# Side-chain replacements in a nanobody against ribosomal protein uS17

The target was uS17, a protein of the small ribosomal subunit from the archaeon Nitrosopumilus maritimus. The site comprised several β-strands and adjoining loops, where hydrophobic side chains lay among charged ones.

Target sequence: MTRNIGLKVKEPKRECEDKNCPFHGELAIRGKLFDGKVTGSKAKQTITLQKDAPVYFNKFKRYARGKSSIHAHVPGCIDVESGDNVLTAECRPISKSVSYVVVEVRS

Starting nanobody: EVQLVESGGGLVQPGGSLTLSCAASGFTFSDYSMAWYRQAPGKKRELVAYISTTGFIAYMKSVKGRFTISRDNAKNSVYLQMNSLRAEDTAVYYCAAEDFSDDDSYWGQGTLVTVSS

In silico complex, binder last:
Amino acid sequence: MTRNIGLKVKEPKRECEDKNCPFHGELAIRGKLFDGKVTGSKAKQTITLQKDAPVYFNKFKRYARGKSSIHAHVPGCIDVESGDNVLTAECRPISKSVSYVVVEVRS
Amino acid sequence: EVQLVESGGGLVQPGGSLTLSCAASGFTFSDYSMAWYRQAPGKKRELVAYISTTGFIAYMKSVKGRFTISRDNAKNSVYLQMNSLRAEDTAVYYCAAEDFSDDDSYWGQGTLVTVSS
């Protein structure tokens, strides 16, 4: 049974038993979103994604062009490959470095 | 200095429409993902709509089909077209520029939308 996660996204077609799935498990998402391109995987069900974003350098008191990257959990019902564009939503920390979960894959 | 200034709020009847605008200054607008949030009295602030620098758009489920987010990088502005308004849409609406580098976003002061007969 697929939960309503509050966002309008293309829901996964298969079910999973992942406790950290926002659709089939108990994971609640928050309001902050991060969209980006998958650049690799860190571990089982954990991906790294990036987007271009300004980065503030306190030493120089300036913004410079850079990249923001995060690690995100991939629910068991969603397949993700390097190069995919994905939407992630903030959630409680799943691990020390993972506080976002993939909610939709777009091309 | 970063500034986000919302406008366009007001009193409107159920079924009515409003267009919210957010004018940005003090940063390179085209490099930021933008979002609209809202907060009703006594409730948590919630995402309404999100638009990225590449055109990736997301809506909360309850507003999909009624609200449309857009941006105009030439005018440093983001917009929220709100149609078919309901009493449940009554809230203060905030424009945000999403900054992921230090866990904070930039926020405007908000514009009040009241949907009431």

Residues are numbered sequentially along each chain, not by an antibody scheme. All structures and effects on binding came from computation, and none was measured.

In the starting complex, the nanobody's first binding loop, CDR1, rested on target P54. CDR2 gathered around target D35, CDR3 lay against target K32, L33 and F34, and the framework made backbone hydrogen bonds to target G6 and K8. Each mutant was built on, and compared with, the best design so far, called the parent.

## E98W

In CDR3, E98 only grazed target K32. Its replacement by tryptophan improved predicted binding.

W98 packed against target K32, L33 and F34 and formed a hydrogen bond to the backbone of L33. An indole offers both a broad nonpolar face and an NH donor, which probably suited this stretch better than a carboxylate. Elsewhere, binder Y37 gained a hydrogen bond to the backbone of target G31, while binder S33 lost one to target K51. This mutant became the parent.

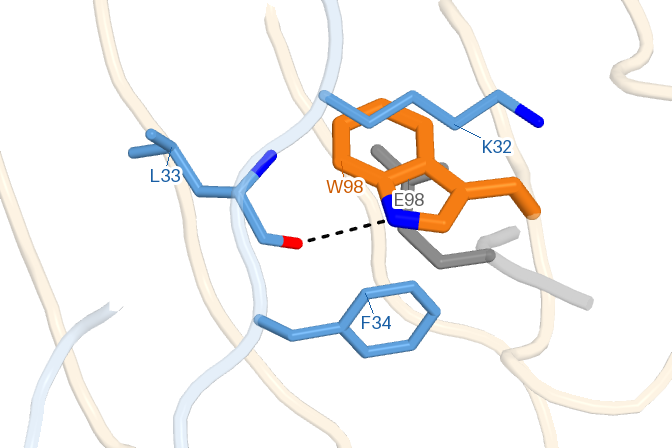
E98W beside target K32, L33 and F34, with the old side chain in gray, the new one in orange and target residues in blue. Each close-up shows one of several predicted models, with close polar atoms joined by dashes; the description keeps to bonds found in a majority of the models.

## S52K and S101F

S52 in CDR2, which hydrogen-bonded to target D35, became lysine, and S101 in CDR3, which brushed target S68, became phenylalanine. The modelled interface deteriorated sharply, and the parent was kept.

The mutant could not be placed reliably on the target. Lysine might seem a natural partner for aspartate, but it may have been too long for a space that fitted serine. The bulky phenylalanine could also have been responsible.

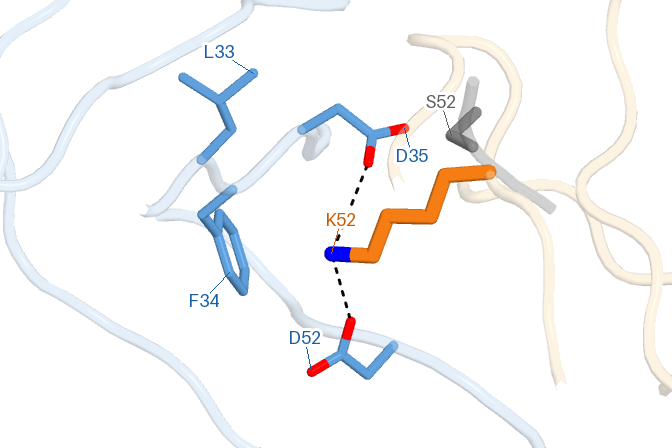
S52K with target L33, F34, D35 and D52.

## F56R

Arginine replaced F56, a CDR2 residue lying against target D35, L87 and R106. Predicted binding was essentially unchanged.

The nanobody shifted, and R56 formed salt bridges with target D35 and D52 and a hydrogen bond to the backbone of target S107. However, the ring's packing on L87 and R106 was gone, as was the bond from binder S52 to D35. The gains apparently just offset the losses, and F56 was retained.

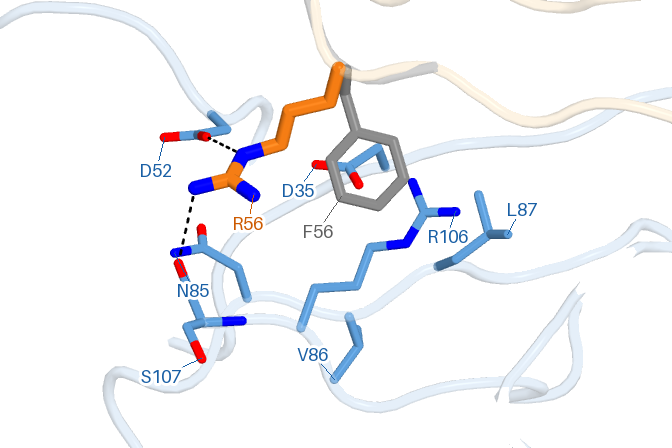
F56R among target D35, D52, N85, L87, R106 and S107.

## T28P and S101G

Proline replaced T28 in CDR1, which had no persistent target contact, and glycine replaced S101, at the fringe of target S68. Predicted affinity increased, and both replacements were carried forward.

P28 made no lasting contact either, and G101 only skimmed target F34 and I70, although binder D102 gained a backbone hydrogen bond to target K32. These contacts explained little. Proline restricts a backbone and glycine frees it, so loop shape may have mattered, but this mutant could not separate the two effects.

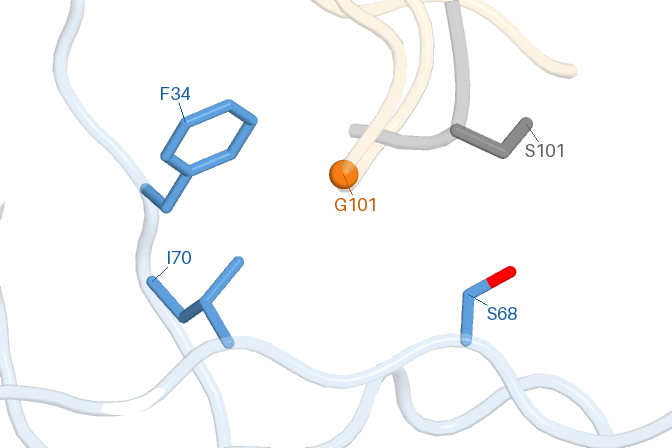
S101G near target F34, S68 and I70.

## T53D and G101N

T53 in CDR2, which lacked a steady partner, became aspartate, while G101, in marginal contact with target F34 and I70, became asparagine. The combination was computed to be favorable and became the parent.

D53 formed a salt bridge with target K51, and N101 hydrogen-bonded to target S68 and the backbone of P54. The neighboring binder residue, D102, exchanged its backbone bond to target K32 for a salt bridge and also engaged target Y100. Both replacements put short polar groups within reach of complementary partners, so either or both may have contributed.

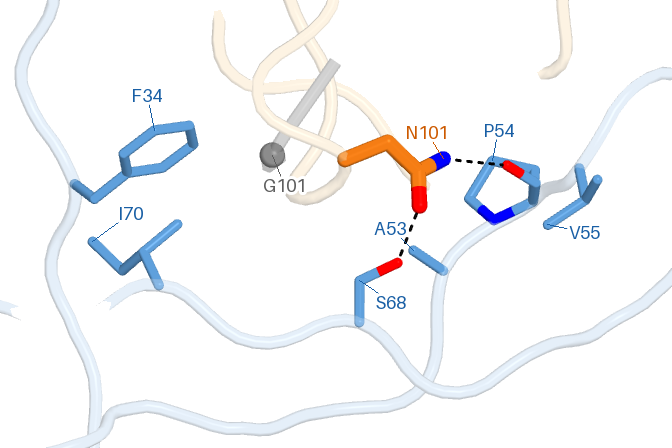
G101N with target F34, P54, S68 and I70.

## S52I and D99L

Binder S52, the hydrogen-bond partner of target D35, was changed to isoleucine, and D99 in CDR3, which rested on target P54, to leucine. The mutant was far inferior by the score and was dropped.

No dependable binding arrangement emerged. Isoleucine would put a branched hydrocarbon where a hydroxyl had met a carboxylate, a plausible penalty, though D99L may have carried its own cost.

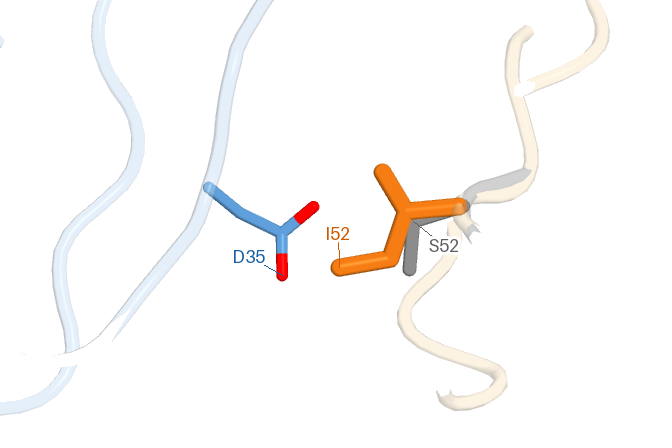
S52I beside target D35, with the mutant superimposed on the parent's pose.

## D31I

D31 in CDR1 touched target P54 and formed a salt bridge with target R65. With isoleucine in its place, predicted binding was reduced.

I31 packed instead against target Y56 and Y63, while binder P28, D99 and N101 all lost contacts with target P54. The new hydrophobic packing apparently could not repay the loss of the charge pair and the loosening around P54. The parent kept D31.

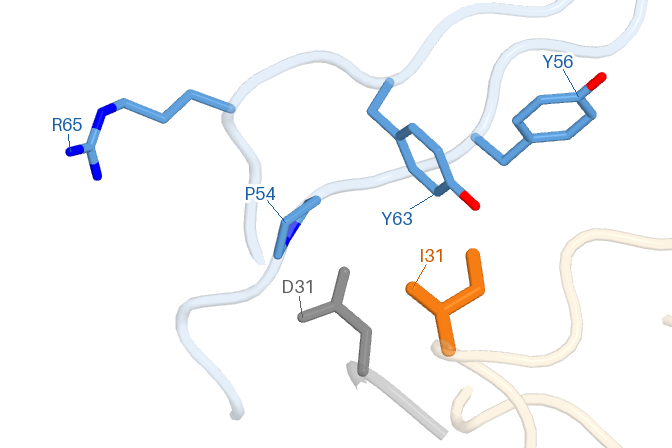
D31I with target P54, Y56, Y63 and R65.

## P28T

In the current parent, binder P28 had come to lie against target P54 and Y63. Restoring the original threonine decreased predicted affinity, so proline stayed.

T28 held no steady contact, and binder D31 lost both its packing on target P54 and its salt bridge to R65. This reversion isolated a contribution from proline in this background, probably through direct packing and through holding CDR1 in a useful shape.

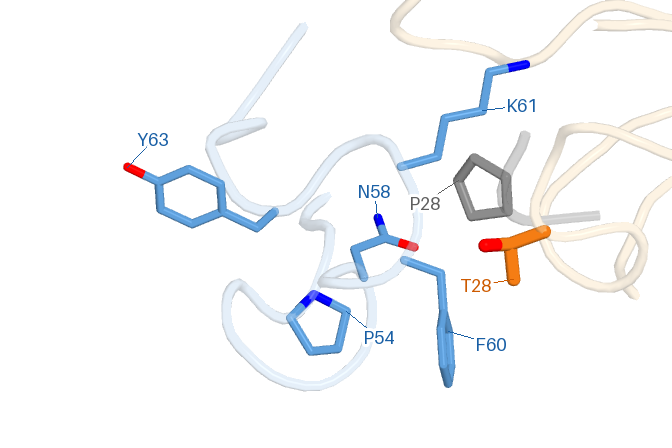
P28T near target P54, N58, F60 and Y63.

## D102L

Leucine replaced D102 in CDR3, which formed a salt bridge with target K32, packed against target F34 and Y100, and hydrogen-bonded to that tyrosine. The change was computed to be strongly unfavorable and was not adopted.

L102 made only glancing contact with K32, and binder S52, W98 and D99 each lost an interaction. Leucine resembles aspartate in its branching but has neither charge nor side-chain hydrogen-bond acceptors, which suggested that the carboxylate mattered.

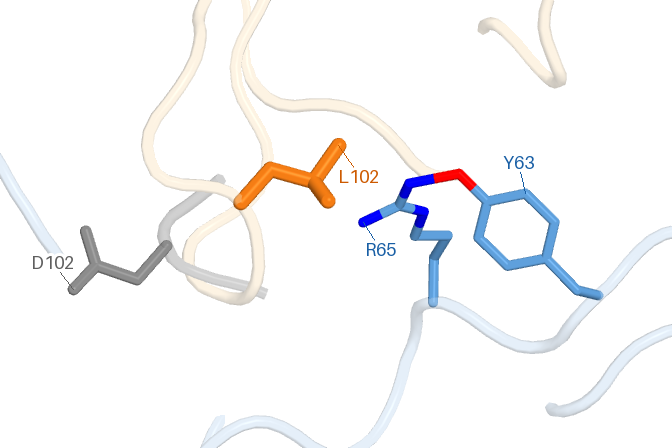
D102L, with the parent superimposed on the mutant's pose and target Y63 and R65 drawn.

## D102F

The same aspartate, linking target K32 and Y100, was next replaced by phenylalanine. Predicted binding was greatly reduced, and the parent stood.

F102 did pack against both residues, but without the salt bridge or hydrogen bond, and binder F100 lost contact with target L49 and S69. Together, the leucine and phenylalanine results implied that nonpolar bulk could not substitute for polar pairing here.

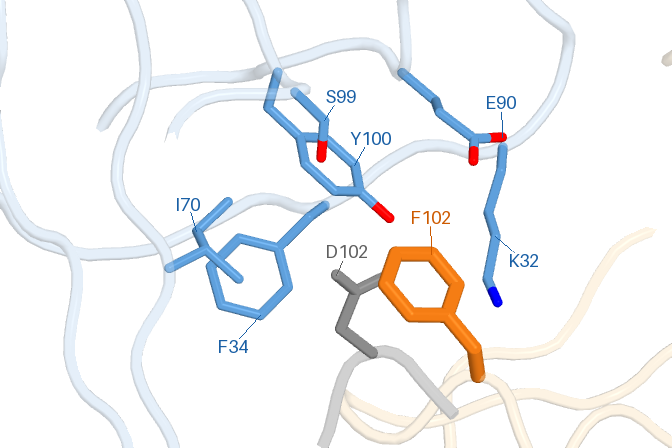
D102F among target K32, F34, I70 and Y100.

## F100V

Binder F100 in CDR3 contacted target F34, L49, Q50, K51, S68 and S69. When it became valine, the modelled interface deteriorated.

V100 reached only F34 and S68, and binder D102 lost its salt bridge to target K32 and its contacts with target Y100. Although hydrophobic, valine was probably too small to cover the patch and support the neighboring loop residues. Phenylalanine was retained.

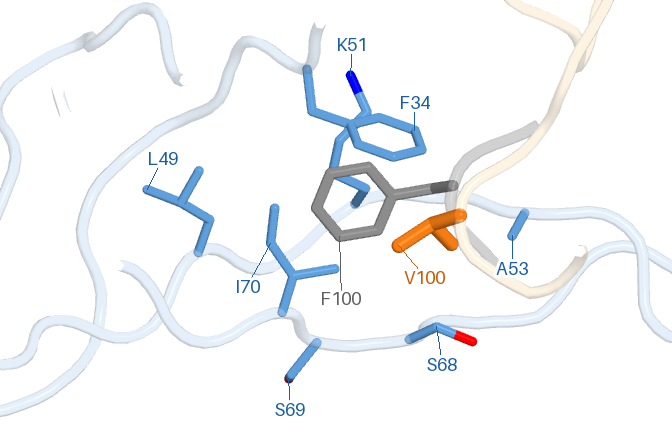
F100V with target F34, L49, K51, S68 and S69.

## S52R and Y106F

Arginine replaced binder S52, bonded to target D35, and phenylalanine replaced Y106 in CDR3, which lightly touched target Y63. Predicted affinity fell steeply, and neither replacement was kept.

The complex was too uncertain for contacts to be assigned. Every mutant that enlarged S52 had now fared badly, consistent with a need for a small hydrogen-bonding residue. Each carried a second replacement, however, so this remained an inference.

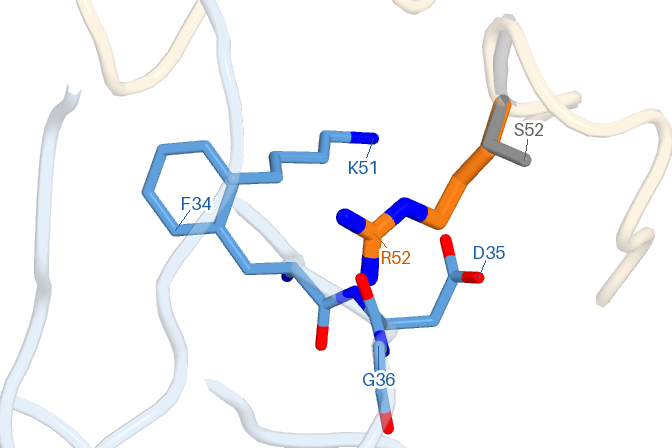
S52R near target F34, D35, G36 and K51, with the mutant overlaid on the parent's pose.

## Y50L and F100R

Y50 in CDR2, which lay on target L33 and hydrogen-bonded to D35, became leucine. Binder F100, on the patch around target F34 and L49, became arginine. By the score, this mutant was far inferior to the parent, which was retained.

Its position on the target could not be established. Leucine lacks the tyrosine hydroxyl, and arginine would bring a positive charge near target K51, so either change could have disrupted the interface.

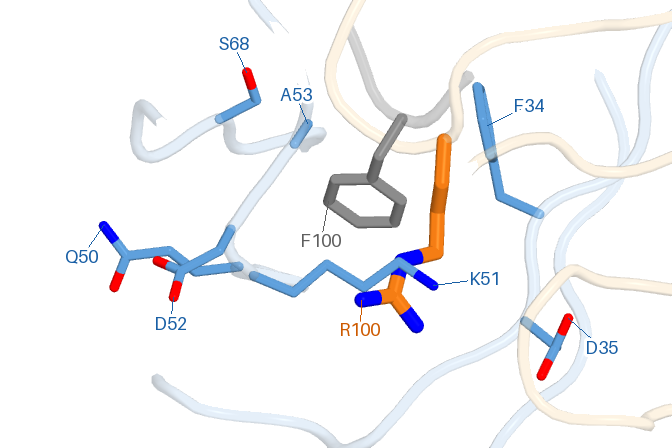
F100R near target F34, Q50, K51 and S68, with the mutant overlaid on the parent's pose.

## F56M and F100S

Methionine replaced binder F56, which contacted target D35, L87 and R106, and serine replaced binder F100, which reached from target F34 to L49 and K51. The pair was computed to be highly unfavorable and was discarded.

M56 kept the same partners as F56. S100, in contrast, retained only packing on F34 and a backbone hydrogen bond to target S68, while binder W98, D99 and N101 each lost a contact. This pattern and the earlier valine result pointed toward position 100, without excluding a cost from methionine.

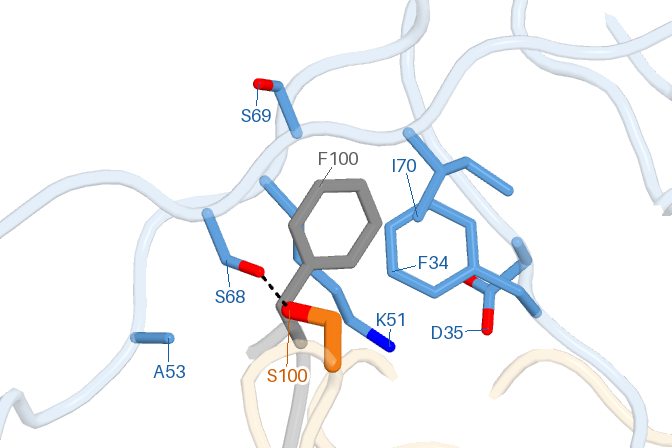
F100S with target F34, K51, S68 and S69.

## W98V and Y106I

Binder W98, spread across target K32, L33 and F34, became valine, and binder Y106, at the edge of target Y63, became isoleucine. Predicted binding was reduced, leaving the parent in place.

V98 scarcely reached L33, and I106 had no stable contact. The nanobody shifted, so that its S33 gained hydrogen bonds to target D35 and K51 while its D31, Y37 and S52 lost polar interactions. Removal of the indole was the likelier cause, given the effect of E98W alone, although Y106I was not tested separately.

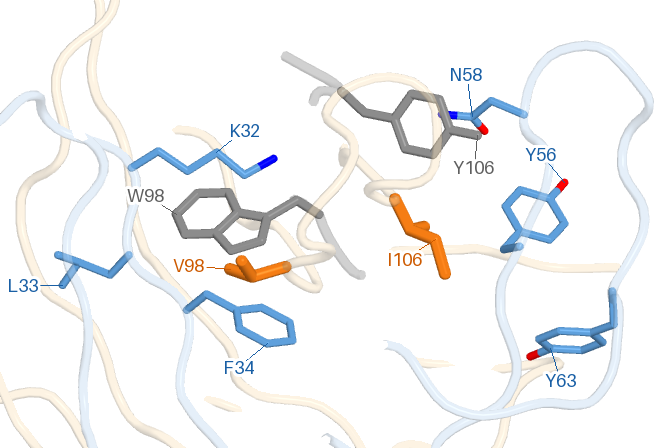
W98V and Y106I with target K32, L33, F34 and Y63.

## Y50V and F100E

Valine replaced binder Y50, the partner of target L33 and D35, and glutamate replaced binder F100 on the patch around target F34 and L49. The modelled interface deteriorated severely, and the mutant was set aside.

No trustworthy placement was obtained. Valine probably lacked the reach of tyrosine, and burying glutamate against nonpolar residues would be costly even with target K51 nearby. The two effects could not be separated.

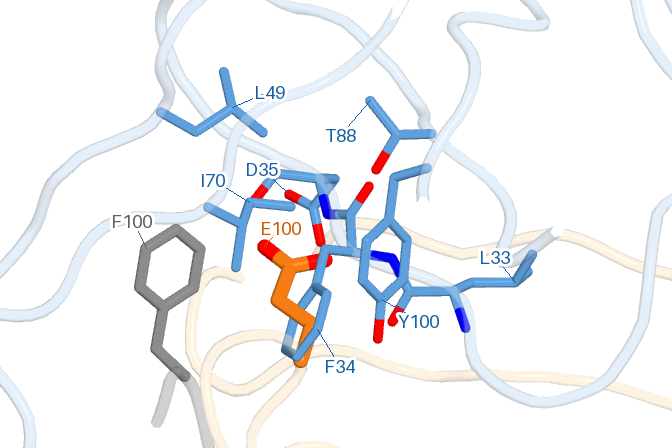
F100E near target L33, F34, L49 and I70, with the mutant superimposed on the parent's pose.

## The resulting design

The best design carried T28P, T53D, E98W and S101N, the last reached by way of glycine. Its predicted binding was greatly improved over the start, and its interface was modelled with confidence.

Final sequence: EVQLVESGGGLVQPGGSLTLSCAASGFPFSDYSMAWYRQAPGKKRELVAYISDTGFIAYMKSVKGRFTISRDNAKNSVYLQMNSLRAEDTAVYYCAAWDFNDDDSYWGQGTLVTVSS

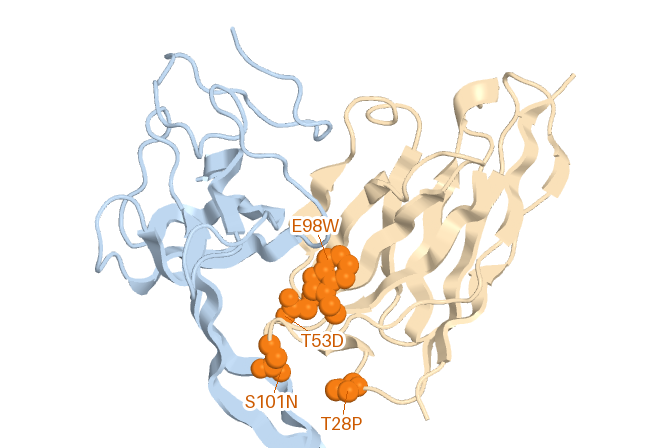
The final complex, with the target in pale blue, the nanobody in pale orange and side chains that differ from the start as orange spheres.

## What this target wants from a binder

The predictions favored large aromatic side chains in CDR3, with W98 along target K32, L33 and F34, and F100 on the patch including target F34, L49 and K51. Around them, they favored aspartates facing basic residues: binder D102 with target K32, D31 with R65 and, less certainly, D53 with K51. Proline suited binder position 28, beside target P54 and Y63, and N101 supplied hydrogen bonds, although its benefit was never separated from that of D53.

In CDR2, the favored design kept Y50 and S52 hydrogen-bonded to target D35, while position 56 tolerated arginine as well as phenylalanine. The framework contacts with target G6, K8 and E11 were not tested.

The predictions argued against shrinking binder F100 or exchanging D31 or D102 for hydrophobic residues. On the weaker evidence of paired replacements, they also disfavored enlarging S52 or putting smaller aliphatic side chains in place of Y50 or W98.